The target is the bacillithiol system protein YtxJ from Chitinophagaceae. Its binding site spans two helical stretches and the loop and strand residues beside them.

Target sequence: MQLTPLESLDQLKELSQSESKQVILKHNTTCPISKGVLQRLESTDAVIPGIATIHVLDLHAHRDVSDAIATQFGVEHQSPQLLVLQKGSCVYTEWGYDISAEATAEALEDVGN

The binder is an antibody Fv with a heavy chain (HC) and a light chain (LC), which starts as: VH: QVQLVQSGAEVKKPGSSVKVSCKASGGSLLSLVLSWVRQAPGQGLEWMGWISSLLDKANYAQKFQGRVIITADESSNTAYMELNSLKSEDTAVYYCAKIDLYRLGGGIYLTASLLDIWGQGTMVTVSS VL: DIVLTQTPLSLPVSLGDQASISCRSSQSLLHSDGNYLRHWYLQKPGQSPKLLIYKLSNRASGVPDRFSGSGSGTDFTLKISRVEAEDLGVYFCSQSLQPPSLTFGAGTKLELK

Structure prediction before any mutation:
């Protein structure tokens, strides 16, 4: 999957209001677990149906965006953390080593469009 | 540190409207969910409604539905609460407060809220 | 709608006394984690309310350990082991409803005899 940076509150607003599913990864650039998670998600074998892009939030650079995610969706901050947003809601989240494209794809089958 | 600073006291006649402002500093309004709460003299606290600027979404307590309008202006980092058709029983201190949202685990998530940072309050007096 | 009933409405004390304030919800909790929907606020004379106890029993930043919260079922309680002059004011219980809404008790005024 392609990786695109998430760097601003305005970008988060657009993602949060999207009718399509939007995937965010909170990434700690100095954490081996977070680096491993990012590498697995970037792999050509990593597929989440209907998702072409993961929005990567650098936790060291953009704490305001990380805090806004936790505040708005009531999701306790974790590092690393994957979230799926759709129509103003967080419809899936996972953290740590348990983050995978396969687990995300399976969870999203139950959410619908 | 987020701080919430409200507009000054107002005196209004019955049937008129009031619009109270709540300016955030130390953080963007886009990173906040704000609630409005009022307190009549010598009385308890009464929740009025909330706004998320990030979602462009507001919701109101049933008691105030149709009389209250809660808005946000991102360019001024300011939220507003407008209460219409004022009556003497609307005489109160009106607070804005920052909502902290959290989830409870255990298979089915409960999304819940608490108010962790409060503005200084705005006295609105409704008298003929 | 859920109603919170606080008792007593007025609590005269001497400095150094123990104090206990009760709050009863009109409805039973439907979820085992529902106790964590419950909070306490203190409003000192001439001030805005401030968060005192959150998620039933957690003290907010700067709150002394003489304050404790507990509860089960429909009832939850705030205790002060030794009342000090700075503790005087009105105490409000609160319960979170559907997010982000919440409700308050009528308040308990802690005052000197």
């Amino acid at each position: 999957m392609q990786l695109t940076p998430l760097e601003s509150l305005d970008q988060l607003k657009e993602l949060s209001q999207s009718e399509s599913k939007q995937v965010i990864l909170k990434h700690n650039t100095t954490c081996p677990i977070s680096k491993g998670v990012l590498q697995r998600l970037e792999s050509t074998d990593a597929v989440i149906p209907g998702i072409a892009t993961i929005h990567v939030l650098d936790l060291h650079a953009h704490r305001d965006v990380s805090d806004a995610i936790a505040t708005q969706f009531g999701v306790e901050h974790q590092s690393p953390q994957l979230l799926v947003l759709q129509k103003g809601s967080c419809v899936y989240t996972e953290w740590g080593y348990d983050i995978s494209a396969e687990a995300t794809a399976e969870a999203l089958e139950d959410v619908g469009n | 540190q987020v701080q919430l600073v409200q507009s000054g006291a107002e005196v209004k006649k019955p049937g008129s409207s009031v619009k109270v402002s709540c300016k955030a500093s130390g953080g963007s309004l886009l990173s906040l969910v704000l609630s409005w709460v009022r307190q009549a003299p010598g009385q308890g606290l009464e929740w009025m409604g909330w706004i998320s600027s990030l979602l462009d979404k507001a919701n109101y307590a049933q008691k105030f539905q149709g009389r209250v309008i809660i808005t946000a202006d991102e360019s001024s980092n300011t939220a507003y609460m407008e209460l219409n058709s004022l009556k003497s029983e609307d005489t109160a201190v009106y607070y804005c407060a920052k909502i902290d949202l959290y989830r409870l685990g255990g298979g089915i998530y409960l999304t819940a809220s608490l108010l962790d940072i409060w503005g200084q309050g705005t006295m609105v007096t409704v008298s003929s | 709608d859920i109603v919170l009933t606080q008792t007593p409405l007025s609590l005269p004390v001497s400095l150094g006394d123990q104090a206990s304030i009760s709050c009863r919800s009109s409805q039973s909790l439907l979820h085992s984690d529902g106790n964590y929907l419950r909070h306490w606020y203190l409003q000192k004379p001439g001030q805005s309310p401030k968060l005192l106890i959150y998620k039933l029993s957690n003290r907010a930043s700067g709150v002394p350990d003489r304050f404790s919260g507990s509860g089960s079922g429909t009832d939850f309680t705030l205790k002060i082991s030794r009342v000090e002059a700075e503790d005087l004011g009105v105490y409000f219980c609160s319960q979170s409803l559907q997010p982000p809404s919440l409700t308050f008790g009528a308040g308990t005024k802690l005052e000197l005899k």

Numbering runs sequentially along each chain and follows no antibody scheme. All structures and binding effects here are predicted, not measured. Each round makes one mutation in the running best, initially the starting design.

What does HC S31N do in CDR-H1? Predicted binding is far weaker. The serine rests against target A68, whereas the asparagine variant cannot be placed reliably on the target. There may be little room for a larger side chain.

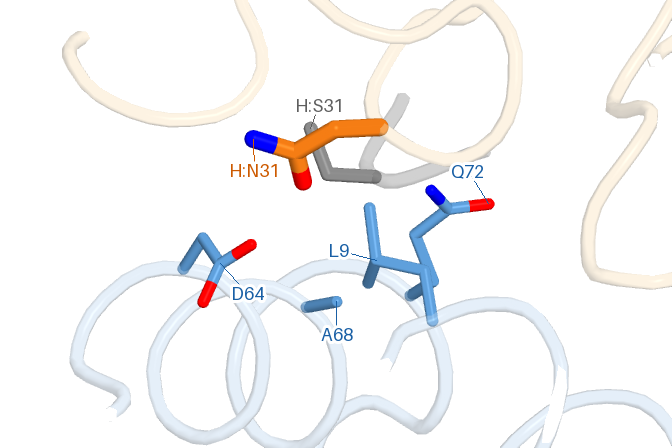
HC S31N, with the old side chain in gray, the new one in orange, and target L9, D64, A68 and Q72 in blue. These views use one predicted model apiece and draw its polar contacts as dashes; a bond that most other predictions lack is treated as absent in the text.

How does HC L54V fare in CDR-H2? It scores far below the running best. The leucine packs against target L12, K13 and Q72, with a backbone hydrogen bond to target Q17. Valine yields no trustworthy pose, perhaps because it is too short to reach across this patch.

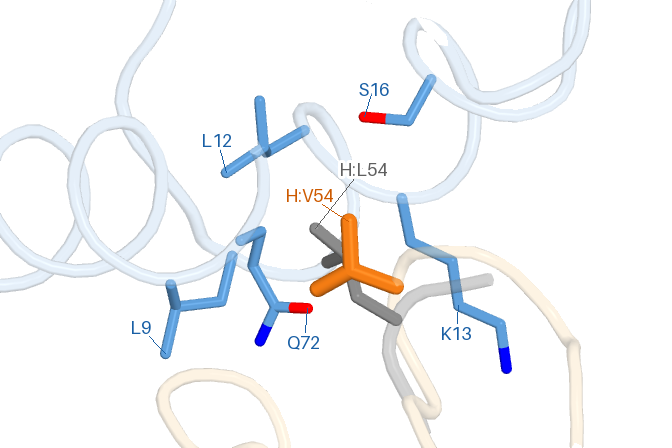
HC L54V beside target L9, L12, K13, S16 and Q72.

What follows from HC I99L in CDR-H3? Computed binding goes down. Isoleucine only grazes target T71, and leucine holds no steady contact. So small a contact change does not fully explain the result.

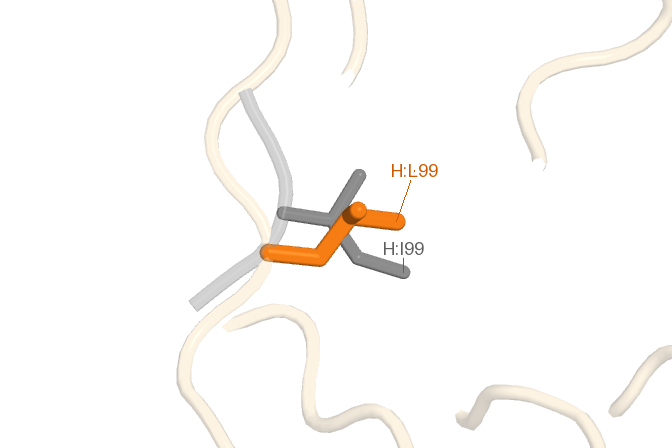
HC I99L, with no target residue close enough to draw.

What is the effect of HC S52I in CDR-H2? It is predicted to weaken binding greatly. The serine hydrogen-bonds to target Q72, and the variant has no dependable pose. Isoleucine lacks a hydroxyl, so it probably forfeits that bond while adding bulk.

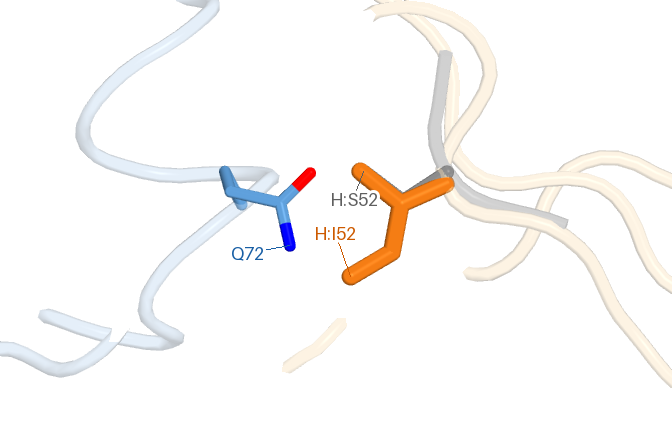
HC S52I laid onto the earlier design's pose, with target Q72.

How does HC L54K compare? It underperforms in silico by a wide margin, and no reliable complex emerges. Lysine would bring a positive charge to where leucine meets target L12 and K13. Together with the valine result, this suggests that both nonpolar character and shape matter.

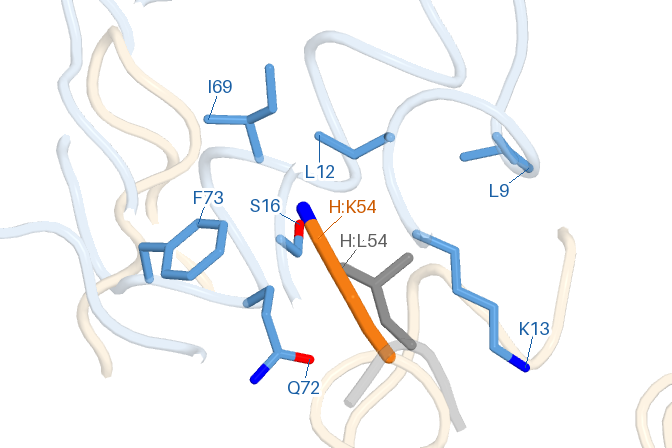
HC L54K laid onto the earlier design's pose, near target L12, K13, Q72 and F73.

What happens with HC L110P in CDR-H3? Predicted binding is stronger, and this variant becomes the running best. Neither residue touches the target steadily. Elsewhere, HC Y102 gains packing against target D67 and framework residue HC E74 against target K13, while HC D56 loses its hydrogen bond to target Q17. Proline restricts the backbone and may act indirectly by shaping the loop.

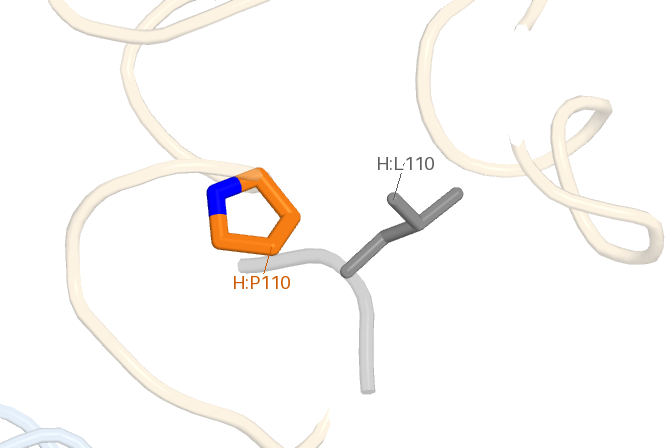
HC L110P, with the old binder laid onto the new pose and no target residue near enough to show.

Does HC D56G in CDR-H2 make a difference? Computed binding goes up, and the mutation is carried forward. Both residues merely brush target Q17, but their neighbors shift. HC S53 moves its backbone hydrogen bond from target K13 to Q17, HC K57 bonds to the backbone of target G88, and HC L30 packs against target K13. Glycine's flexibility may let the loop settle.

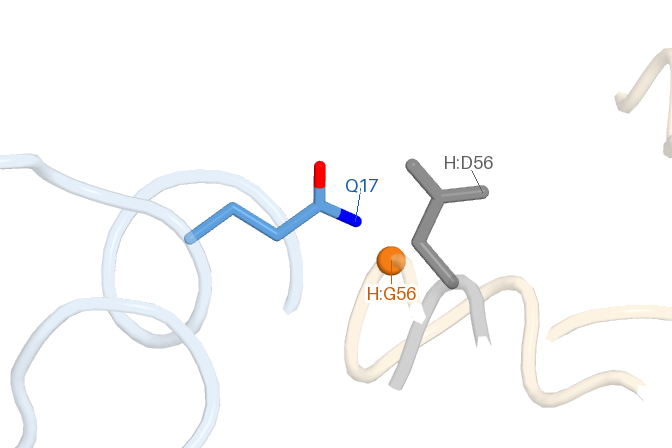
HC D56G beside target Q17.

Where does HC L101I in CDR-H3 land? It scores below the running best. Leucine lies against target T71 and Q72, whereas isoleucine only skims them and G74. HC K57 also loses its hydrogen bonds to target G88 and S89, although HC R103 gains one to the backbone of target G74. Branching nearer the backbone seems to fit less snugly.

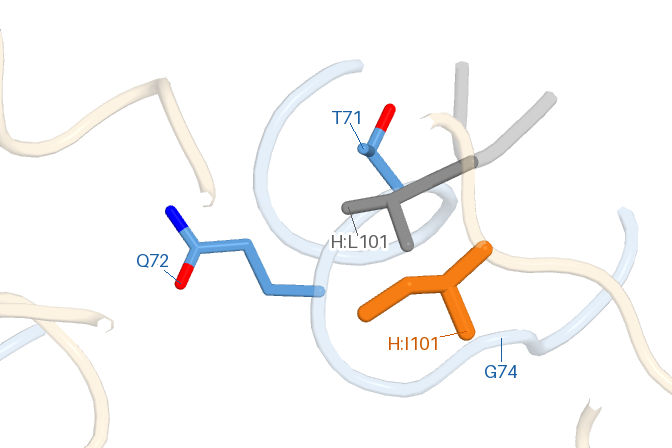
HC L101I with target T71, Q72 and G74, the old binder laid onto the new pose.

What comes of HC G56L? Predicted binding is much weaker. Leucine packs against target Q17, which glycine hardly reaches, but packing is lost between HC L54 and target K13 and between HC L101 and target Q72. As with aspartate, a side chain here may hinder the loop's preferred shape.

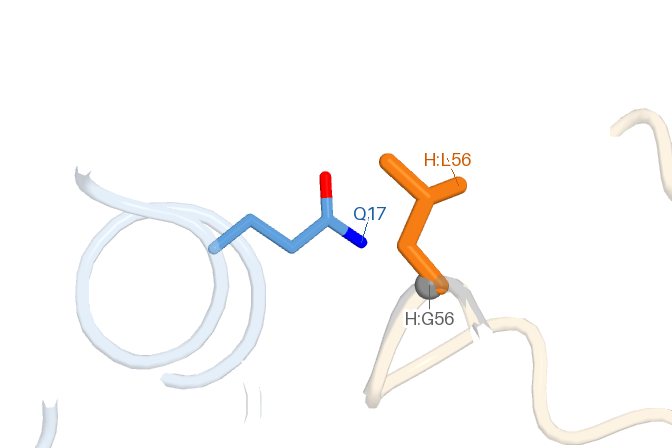
HC G56L next to target Q17.

How does the design respond to HC L30F in CDR-H1? Computed binding goes down sharply. The leucine contacts target L9, D10 and K13 and makes a backbone hydrogen bond to target Q72. With phenylalanine the pose is uncertain, possibly because the ring is too bulky against this helix.

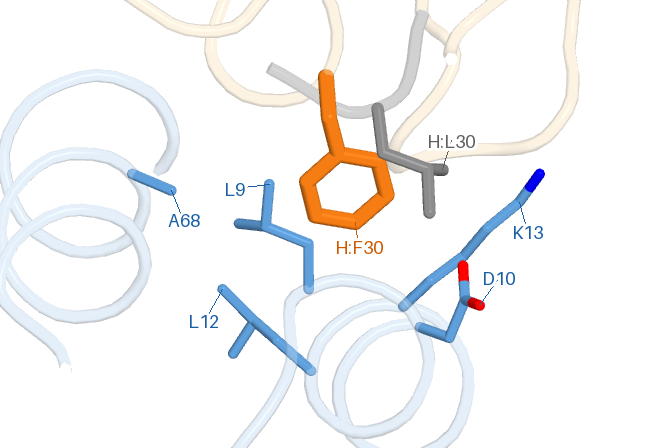
HC L30F among target L9, D10, L12, K13 and A68.

What about HC S31W? It scores far below the running best, in which the serine only lightly touches target L9 and Q72. Tryptophan, like asparagine, gives no convincing pose, supporting the idea that space here is tight.

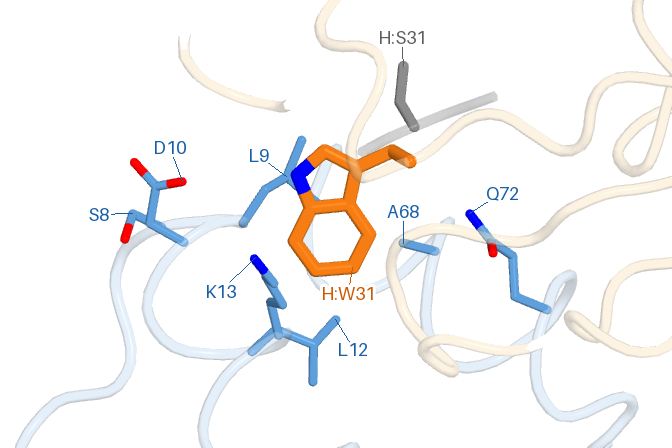
HC S31W laid onto the earlier design's pose, near target L9, A68 and Q72.

What does HC L115S bring to CDR-H3? The variant outperforms the running best in silico and replaces it. Neither side chain keeps contact with the target, so the effect is presumably indirect. HC D100 now packs against target T71, and HC L101 exchanges its packing there for a hydrogen bond between backbones. The gain comes even though HC E74 nears the like-charged target D10, and HC L30 and Y102 lose their packing against target K13 and D67, respectively.

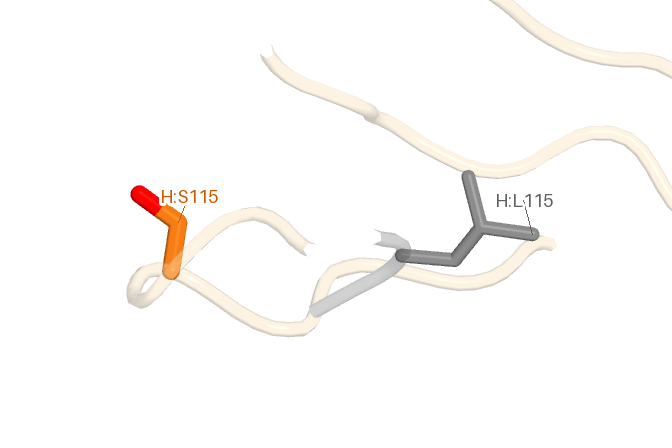
HC L115S, with the old binder laid onto the new pose and no target residue within drawing range.

How does HC R103P play out in CDR-H3? It is predicted to weaken binding severely. Arginine packs against target G74 and shares a backbone-to-backbone hydrogen bond with it. Proline touches target G74 and E76 but loses that bond, plausibly because it has no amide hydrogen to donate. The contacts of HC D100 and L101 with target T71 disappear too.

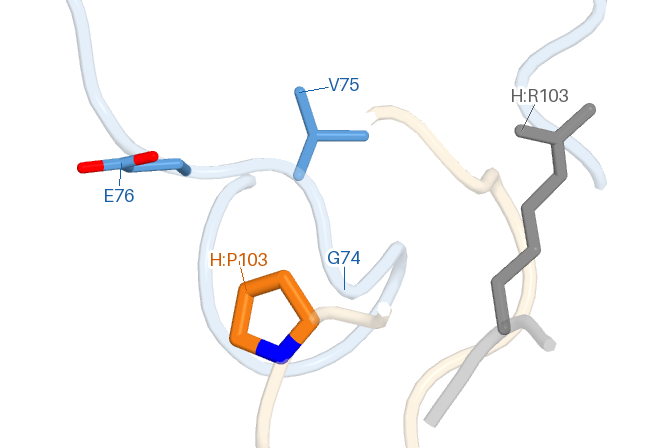
HC R103P with target G74, V75 and E76, the old binder laid onto the new pose.

What results from HC L55I in CDR-H2? Predicted binding is about the same, and the running best keeps its leucine. Both residues rest on target F73, with isoleucine trading target Q72 for G88. Either aliphatic shape appears to serve.

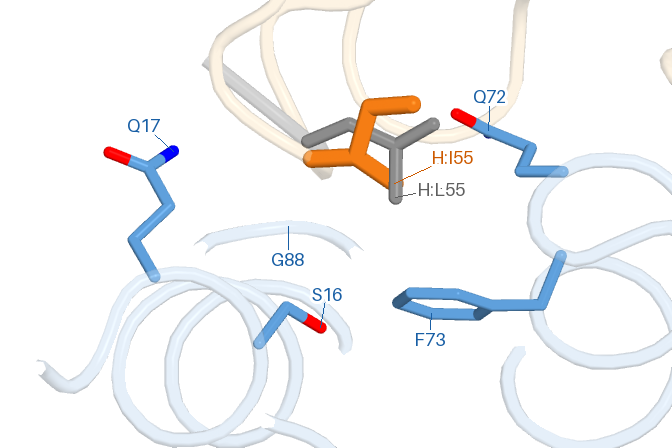
HC L55I with target S16, Q17, Q72, F73 and G88.

How does HC L30I perform? It underperforms in silico. Isoleucine retains the packing against target L9 and the backbone hydrogen bond to target Q72, but loses target D10. New contacts from HC S31 to target L9 and Q72 apparently do not compensate. Leucine's shape seems to suit this helix better than either isoleucine's or phenylalanine's.

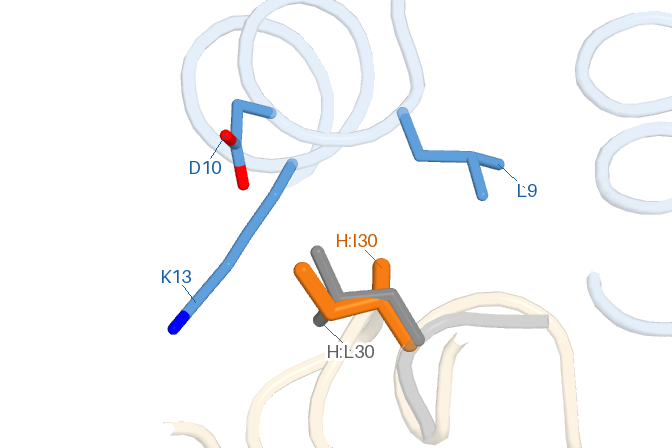
HC L30I beside target L9, D10 and K13.

What does HC L54H change? Computed binding goes down steeply, and no credible pose replaces leucine's fit against target L12, K13 and Q72. A flat, polar ring probably matches this patch poorly, consistent with the valine and lysine rounds.

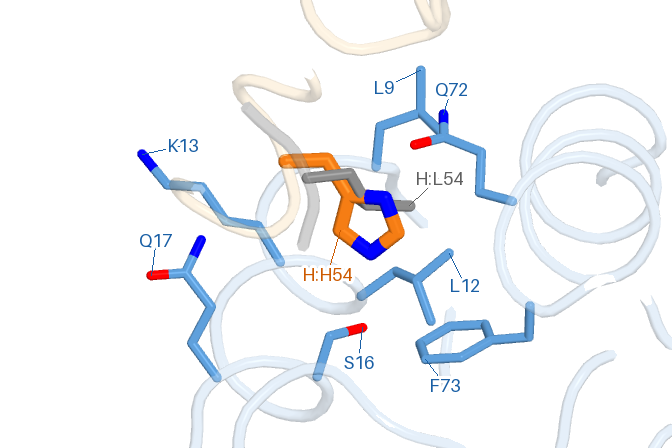
HC L54H laid onto the earlier design's pose, near target L12, K13, Q17 and Q72.

The overall best design carries HC D56G+L110P+L115S. Its interface is confidently modelled, and its predicted binding is far stronger than that of the starting design.

Final sequence: VH: QVQLVQSGAEVKKPGSSVKVSCKASGGSLLSLVLSWVRQAPGQGLEWMGWISSLLGKANYAQKFQGRVIITADESSNTAYMELNSLKSEDTAVYYCAKIDLYRLGGGIYPTASLSDIWGQGTMVTVSS VL: DIVLTQTPLSLPVSLGDQASISCRSSQSLLHSDGNYLRHWYLQKPGQSPKLLIYKLSNRASGVPDRFSGSGSGTDFTLKISRVEAEDLGVYFCSQSLQPPSLTFGAGTKLELK

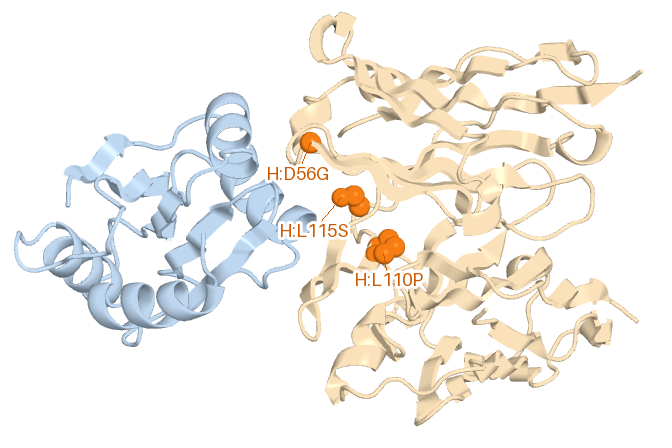
The whole final complex, with the target pale blue, the binder pale orange, and HC D56G+L110P+L115S as orange spheres.

The predictions favor a binder whose HC loops surround target Q72, reaching it through HC L30, V33, S52, L54, L55 and L101. They prefer leucine at HC 30 and 54, against the helix bearing target L9 to K13, and at HC 101 beside target T71, while HC 55 also accepts isoleucine. Small serines suit HC 31 and 52, and HC 103 appears to need a backbone that can hydrogen-bond to target G74.

The predicted gains come from positions with little or no direct contact: glycine at HC 56, proline at HC 110 and serine at HC 115. The changes to avoid, by the same predictions, are added bulk at HC 30, 31, 52 or 56, isoleucine at HC 30 or 101, leucine at HC 99, proline at HC 103, and a shorter, charged or polar side chain at HC 54.